# Nanobody side chains at a mixed polar and hydrophobic site on a sulfurtransferase

A protein surface that mixes exposed aromatic rings with charged groups poses a double problem: a binder must cover the hydrophobic parts without cutting polar groups off from water and leaving them unpaired. The target here, a bacterial rhodanese-related sulfurtransferase, presented such a surface across its β-strands and adjoining loops. All structures and binding effects were predicted by computation, and none was measured.

Target sequence: MVDLSMLDWLEEWYQGQCNGDWEHQYGIKIDTIDNPGWEVSIDLHGTRLYGRKFTDVRFQYDDEIDWFFVTIRDGTFNGVGGARNLSNIIGEFKKFVMDTQREIDQLDT

Starting nanobody: EVQLVESGGGLVQPGGSLTLSCAASGSISRFAALAWYRQAPGKKRELVAGILKSGFEIYMDSVKGRFTISRDNAKNSVYLQMNSLRAEDTAVYYCAAAKAVNAIIMGKPDYWGQGTLVTVSS

Predicted starting complex, target first:
Amino acid sequence: MVDLSMLDWLEEWYQGQCNGDWEHQYGIKIDTIDNPGWEVSIDLHGTRLYGRKFTDVRFQYDDEIDWFFVTIRDGTFNGVGGARNLSNIIGEFKKFVMDTQREIDQLDT
Amino acid sequence: EVQLVESGGGLVQPGGSLTLSCAASGSISRFAALAWYRQAPGKKRELVAGILKSGFEIYMDSVKGRFTISRDNAKNSVYLQMNSLRAEDTAVYYCAAAKAVNAIIMGKPDYWGQGTLVTVSS
Repeated sequence: MVDLSMLDWLEEWYQGQCNGDWEHQYGIKIDTIDNPGWEVSIDLHGTRLYGRKFTDVRFQYDDEIDWFFVTIRDGTFNGVGGARNLSNIIGEFKKFVMDTQREIDQLDT
Repeated sequence: EVQLVESGGGLVQPGGSLTLSCAASGSISRFAALAWYRQAPGKKRELVAGILKSGFEIYMDSVKGRFTISRDNAKNSVYLQMNSLRAEDTAVYYCAAAKAVNAIIMGKPDYWGQGTLVTVSS
């Protein structure tokens, strides 16, 4: 496969947080909601993302199918969206991770 | 049909706290989302905070860390704890409920309360 999925990226990120402690207390939750749609929670405690600045993302179309909302609260990345928006929510998390890594790299130079 | 009745509004000094309550005439556990909106004089009504059936909480940026939404399904009630109040928090606050989560985000809930006035002034 030359085209890596957003799921593959999320798995690699998750593996990178596993240190013998974090994965026993924190994690990732993906669930359906009766909208219909998806809800995603990713614990940031004990990760490099904790306490980092985040601007909420709101994306709405004029229908019930193509929408999502992403925010951070109490050290948790939270996303909710329509039935086709799971990859969009994970994509916003990936962007947050990449933005944070870029900021850290700038401080090291 | 569900009726939503807000209470707890009033006059408070900057830095103060208030708890808003919203009593529902029926079960709130069937709604996908419950929310508080506010409307300041001359402005559009805007989402302040929302809480989903799962417990997922939504806040506008200006109230994050200061306001907390909660629900008590047994009492059919929704609450907004407002701390560190500022003059710009002055508004009529409305309780709302929706059968669809995106309806709360879009500002189109299925049910509205009548509103309770919060005034933050020295």

Residues were numbered sequentially along each chain, not by an antibody scheme. Each variant carried one mutation and was compared with the reference, the best design up to that point. Mutations were carried forward only where stated.

## CDR3 at the target's loops and CDR2 on its strands

Asn102Ile replaced a CDR3 residue that hydrogen-bonded to the target's Asn35 and rested against Trp67. Predicted affinity was essentially unchanged. Isoleucine touched both residues and bonded to Asn35 through its backbone, suggesting that the side-chain amide was dispensable. Elsewhere, binder residues Ala32 and Val101 gained contacts with target Asp34, while binder Ile105 lost contact with target Phe69.

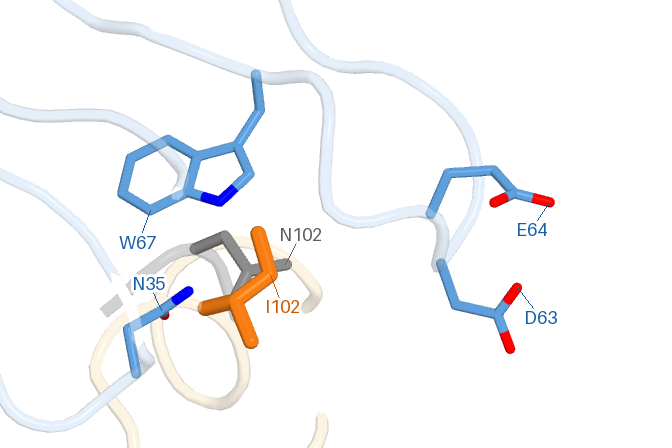
Asn102Ile, with the old side chain in gray, the new one in orange and target residues Asn35, Asp63, Glu64 and Trp67 in blue. In every panel, a dashed line is a polar contact in that particular model; the description keeps to bonds found in a majority of the models.

In CDR2, Phe56Ser removed a ring that lay across the target's Glu39, Phe69, Thr71, Asn78, Gly79 and Val80. This variant was less likely to bind, by the model. The serine could not be placed reliably, but a small polar group would presumably leave much of this strand surface uncovered.

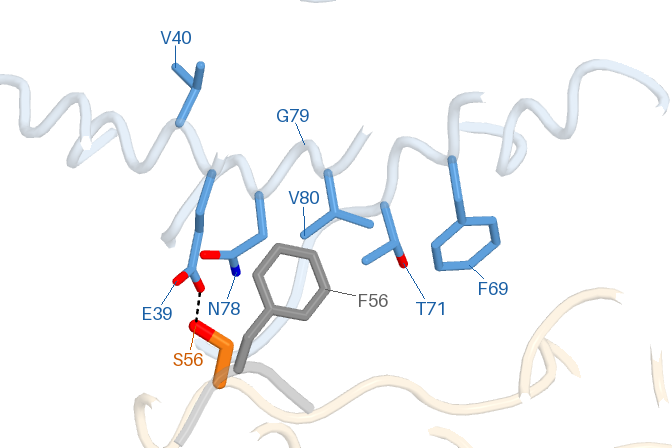
Phe56Ser with target residues including Glu39, Phe69, Asn78 and Val80.

Asn102Tyr put an aromatic ring in place of the amide that met the target's Asn35 and Trp67. The model found binding about as likely as before. Tyrosine kept both partners, bonding to Asn35 through its backbone, and added a hydrogen bond to target Glu64. Any benefit may have been offset by the loss of contact between binder Ile105 and target Phe69.

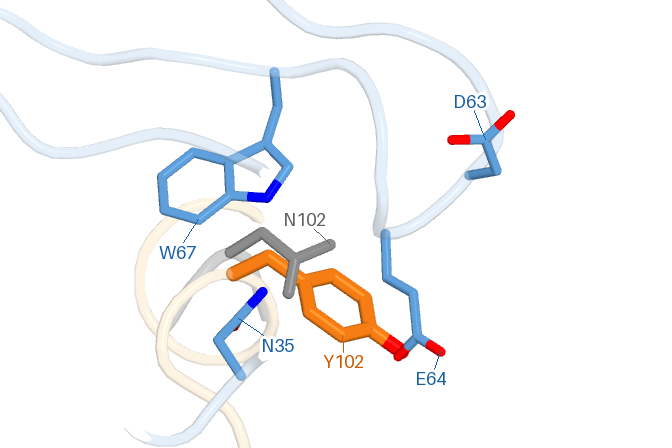
Asn102Tyr beside the target's Asn35, Glu64 and Trp67.

Val101Trp enlarged a CDR3 residue that sat against the target's Trp67 and Val80 and made a backbone hydrogen bond to Asn35. The mutation was predicted to diminish binding. The position of the tryptophan was uncertain, although an indole may simply have been too large for the space that valine occupied.

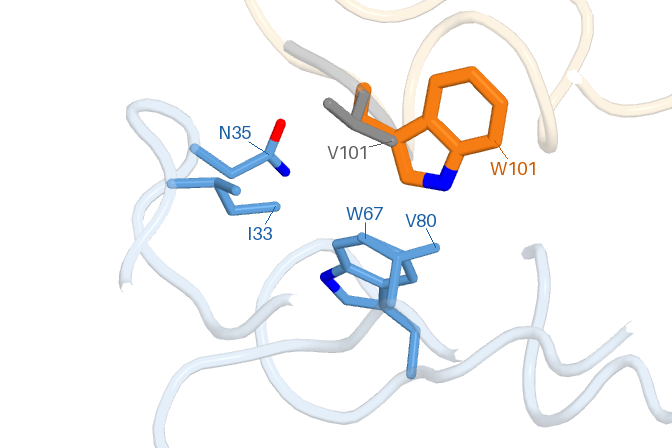
Val101Trp with target residues Ile33, Asn35, Trp67 and Val80.

Ser54Leu exchanged a CDR2 hydroxyl, hydrogen-bonded to the target's Glu39, for a branched hydrocarbon. Predicted affinity was lower. No dependable placement emerged for leucine, but its side chain cannot donate a hydrogen bond, so the carboxylate probably lost a partner.

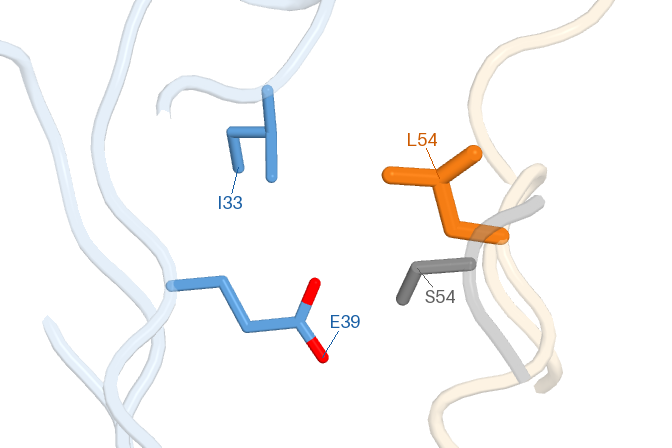
Ser54Leu near the target's Ile33 and Glu39.

Asn102Ser shortened the binder side chain that engaged the target's Asn35 and Trp67. It had no appreciable effect on predicted binding. Serine bonded to Asn35 through both backbone and side chain and still touched Trp67, which may explain the tolerance. Binder Ala32 gained contact with target Asp34, while binder Ile105 lost its contacts with target Gln60 and Phe69 at no evident net cost.

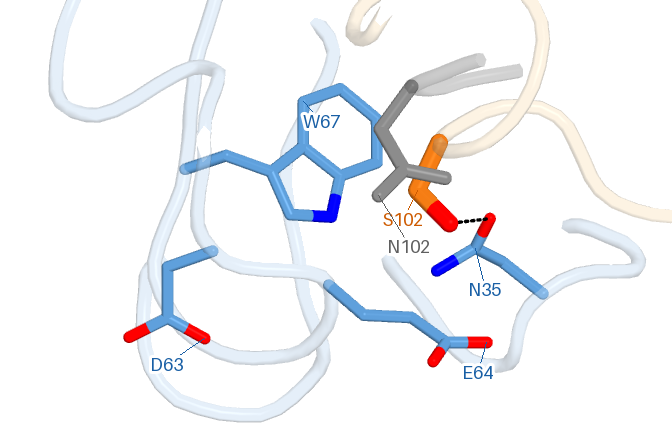
Asn102Ser with target residues Asn35, Glu64 and Trp67.

## CDR1 and CDR3 around the target's Asp34, Asn35 and Phe69

Ala32Gln lengthened a CDR1 residue that only grazed the target's Asp34. Predicted affinity was higher, and the variant became the reference. Glutamine lay against Asp34, although the salt bridge from binder Lys53 to that aspartate disappeared. A longer, neutral polar side chain plausibly suited this acidic loop, but the contacts alone did not show why the trade was favorable.

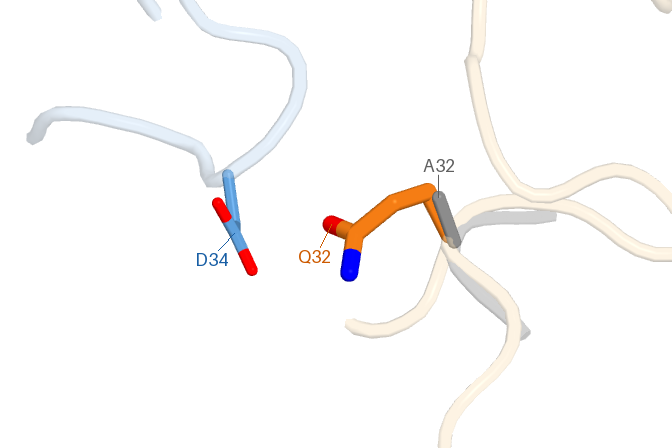
Ala32Gln beside the target's Asp34.

Ile105Met altered a CDR3 residue that contacted the target's Gln60, Trp67 and Phe69, with a backbone hydrogen bond to Gln60. The mutation was predicted to boost binding and joined Ala32Gln in the reference. Methionine retained only the contact with Phe69, so broader coverage was not the explanation. Its unbranched, polarizable side chain may have fitted the aromatic ring better.

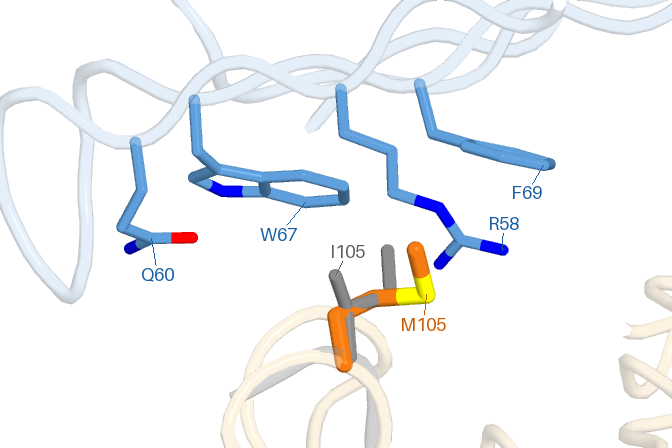
Ile105Met with target residues Arg58, Gln60, Trp67 and Phe69.

Ala100Leu added bulk where CDR3 made only marginal contact with the target's Asn35. Predicted affinity stayed about level. Leucine made fuller contact with Asn35, but a hydrocarbon against a polar amide probably offered little reward.

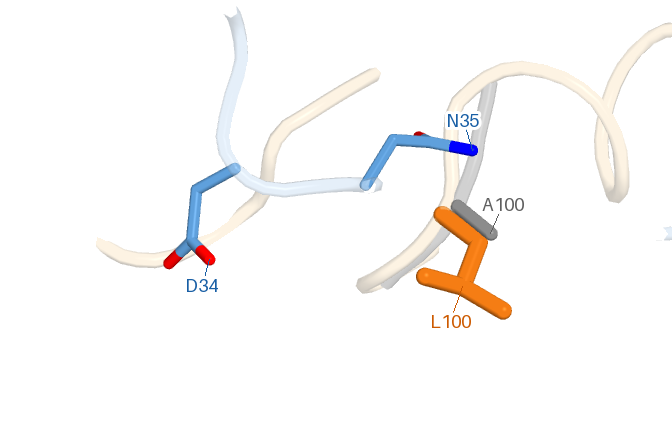
Ala100Leu near the target's Asp34 and Asn35.

## The aromatic patch and the adjoining acidic loop

Phe56Met replaced the CDR2 ring, which in this reference covered the target's Phe69, Thr71, Asn78, Gly79 and Val80. By the model, the variant was more likely to bind, and the mutation was carried forward with Ala32Gln and Ile105Met. Methionine had a narrower footprint, comprising Phe69, Asn78 and Val80. Taken with Phe56Ser, this suggested that the position needed a sizeable hydrophobic group, and that a flexible chain could fit better than a rigid ring.

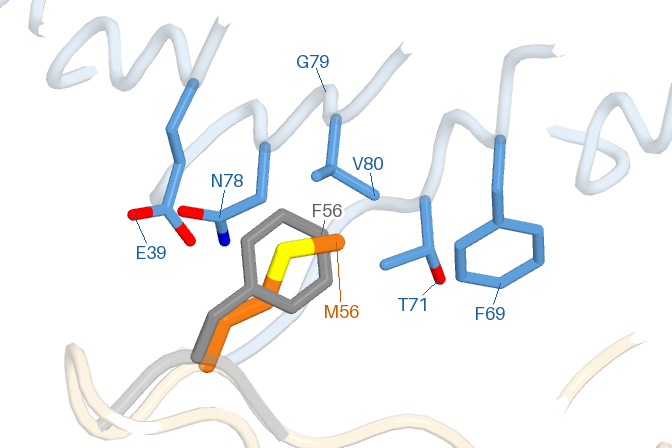
Phe56Met with target residues including Phe69, Thr71, Asn78 and Val80.

Met105Tyr introduced a ring where the CDR3 methionine touched the target's Phe69. Predicted affinity was far lower. Tyrosine reached target Arg58 as well as Phe69, while binder Met56 lost Phe69 and met target Glu39. Because binder positions 56 and 105 shared one aromatic partner, the bulky tyrosine may have crowded Met56 away from it.

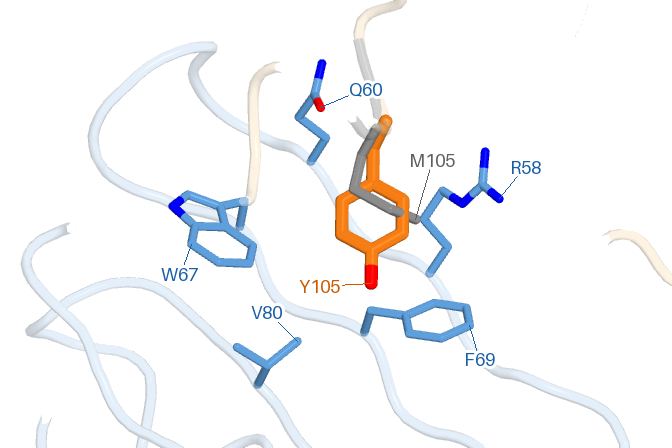
Met105Tyr among target residues including Arg58, Trp67 and Phe69.

Met106Arg placed a positive charge at a CDR3 position that lay against the target's Tyr61 and Asp62. The variant was about as likely to bind as the reference, by the model. Arginine kept those contacts, hydrogen-bonded to the Tyr61 backbone and formed a salt bridge with target Glu64. The cost of desolvating and ordering a long charged side chain may have cancelled these gains.

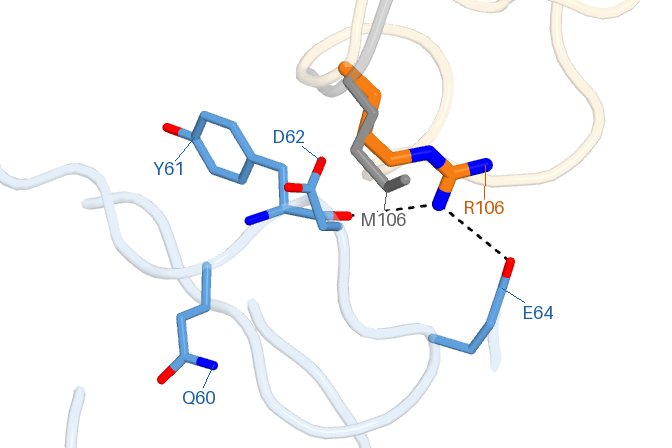
Met106Arg with target residues Gln60, Tyr61, Asp62 and Glu64.

Asn102Leu removed the binder amide that still bonded to the target's Asn35 and touched Trp67. It was predicted to diminish binding sharply. Leucine contacted target Tyr61, Glu64 and Trp67 but no longer engaged Asn35, while binder Met56 and Val101 gained contacts with target Glu39 and Ile33, respectively. Isoleucine, tyrosine and serine had each preserved a hydrogen bond to Asn35, so its loss was a likelier cause than hydrophobicity itself. Those variants were made on the starting design, however, which limited the comparison.

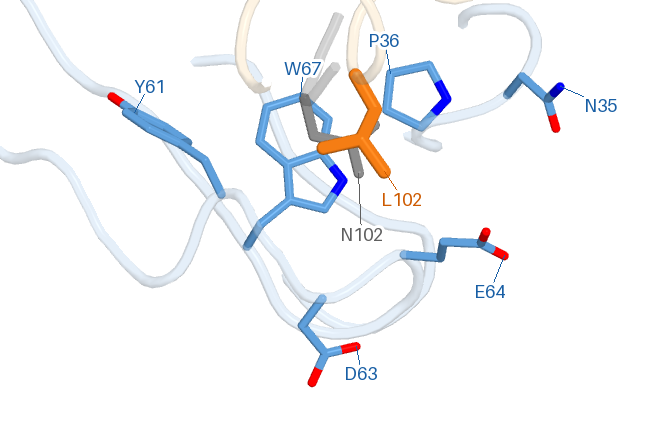
Asn102Leu with target residues including Asn35, Tyr61, Glu64 and Trp67.

## Polar groups at the target's Glu39, Arg73 and Asn35

Ser54Val substituted a small hydrophobic group for the CDR2 serine bonded to the target's Glu39. The model rated this variant less likely to bind. Valine lay against target Ile33 and Glu39 without the hydrogen bond, and binder Val101 lost contact with target Val80. As with leucine at this position, nonpolar bulk apparently could not replace a donor to the carboxylate.

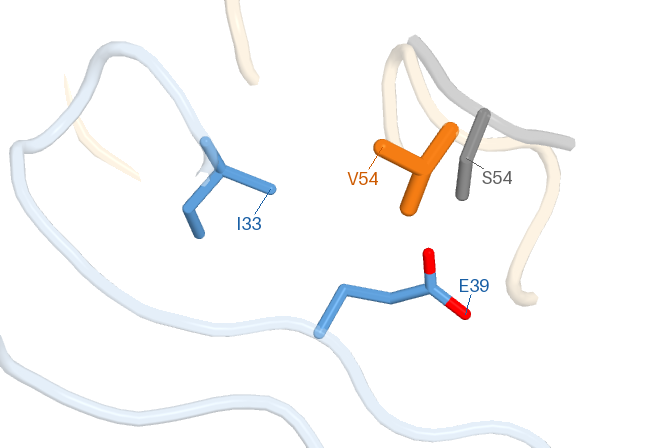
Ser54Val beside the target's Ile33 and Glu39.

Glu57Asp shortened a CDR2 side chain that rested on the target's Arg73 and formed a salt bridge with it. Predicted affinity was lower. Aspartate kept both interactions, so the local contacts did not explain the result. Binder Met56, however, lost target Phe69 and Val80 and met Glu39, hinting that the loop shifted to let the shorter acid reach its partner.

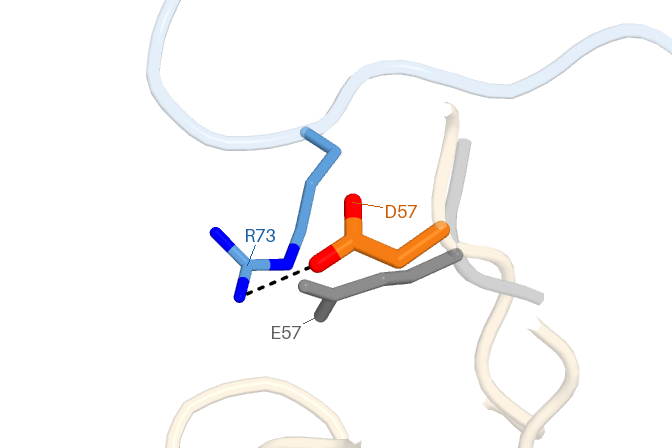
Glu57Asp with the target's Arg73.

Ala100His set an imidazole in place of the CDR3 methyl group that brushed the target's Asn35. Little changed in predicted binding. Histidine, like leucine, made fuller contact with Asn35, suggesting that this position had room for larger residues but gained little from them.

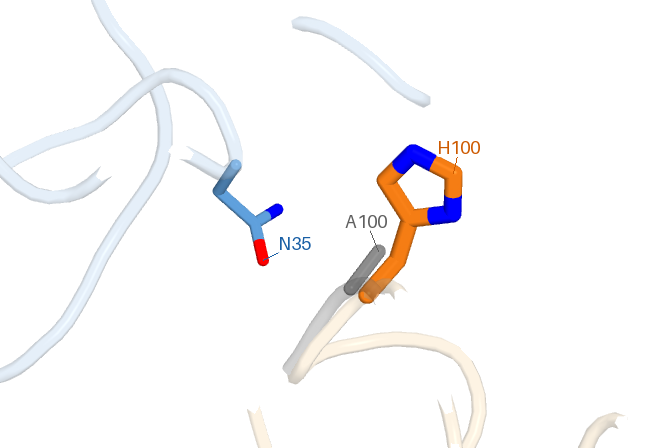
Ala100His next to the target's Asn35.

Leu52Asn put an amide at a CDR2 position that contacted the target's Val80. The variant was much less likely to bind, by the model. Asparagine gave up Val80 and hydrogen-bonded to target Glu39, and binder Tyr59 gained a hydrogen bond to target Arg73. These bonds probably replaced ones already made with water and could not repay the loss of hydrophobic contact.

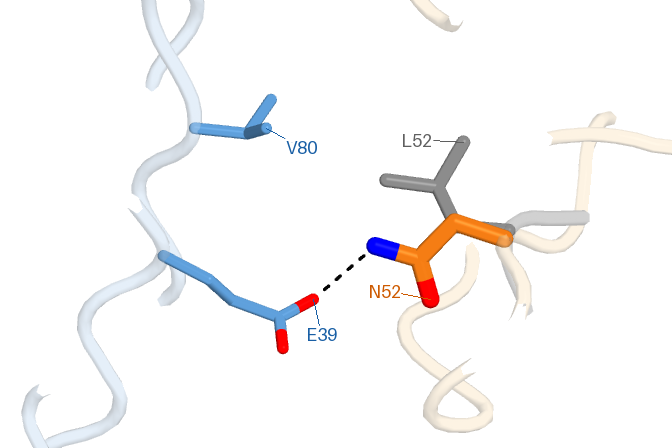
Leu52Asn with target residues Glu39 and Val80.

## The interface as a whole

The best design was Ala32Gln/Phe56Met/Ile105Met. Its predicted affinity was far higher than that of the starting nanobody, and its interface was modelled with moderate confidence.

Final nanobody: EVQLVESGGGLVQPGGSLTLSCAASGSISRFQALAWYRQAPGKKRELVAGILKSGMEIYMDSVKGRFTISRDNAKNSVYLQMNSLRAEDTAVYYCAAAKAVNAIMMGKPDYWGQGTLVTVSS

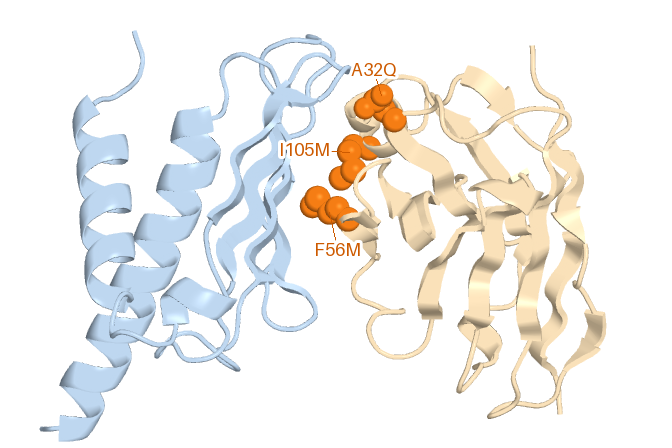
The final complex, with the target in pale blue, the binder in pale orange and the side chains changed by Ala32Gln/Phe56Met/Ile105Met as orange spheres.

The predictions favored a binder that covered the target's Trp67, Phe69 and Val80 with medium-sized hydrophobic side chains. Methionines at binder positions 56 and 105 shared Phe69, while binder Leu52 met Val80 and binder Val101 spanned Trp67 and Val80. Both size and polarity appeared to matter: serine at 56, asparagine at 52, tryptophan at 101 and tyrosine at 105 all lowered predicted affinity.

Around this core, the model preferred polar groups of suitable reach. On the binder, these were glutamine at 32 for the target's Asp34, serine at 54 for its Glu39, and glutamate rather than aspartate at 57 for its Arg73. Binder position 102 accepted varied side chains where a hydrogen bond to target Asn35 survived, and the substitutions at 100 and 106 made little difference. The contacts of binder Ile58, Tyr59 and Lys64 were not probed by mutation. Overall, the predictions argued against crowding the hydrophobic core, trading its contacts for extra hydrogen bonds, or depriving the target's Glu39 and Asn35 of their bonding partners.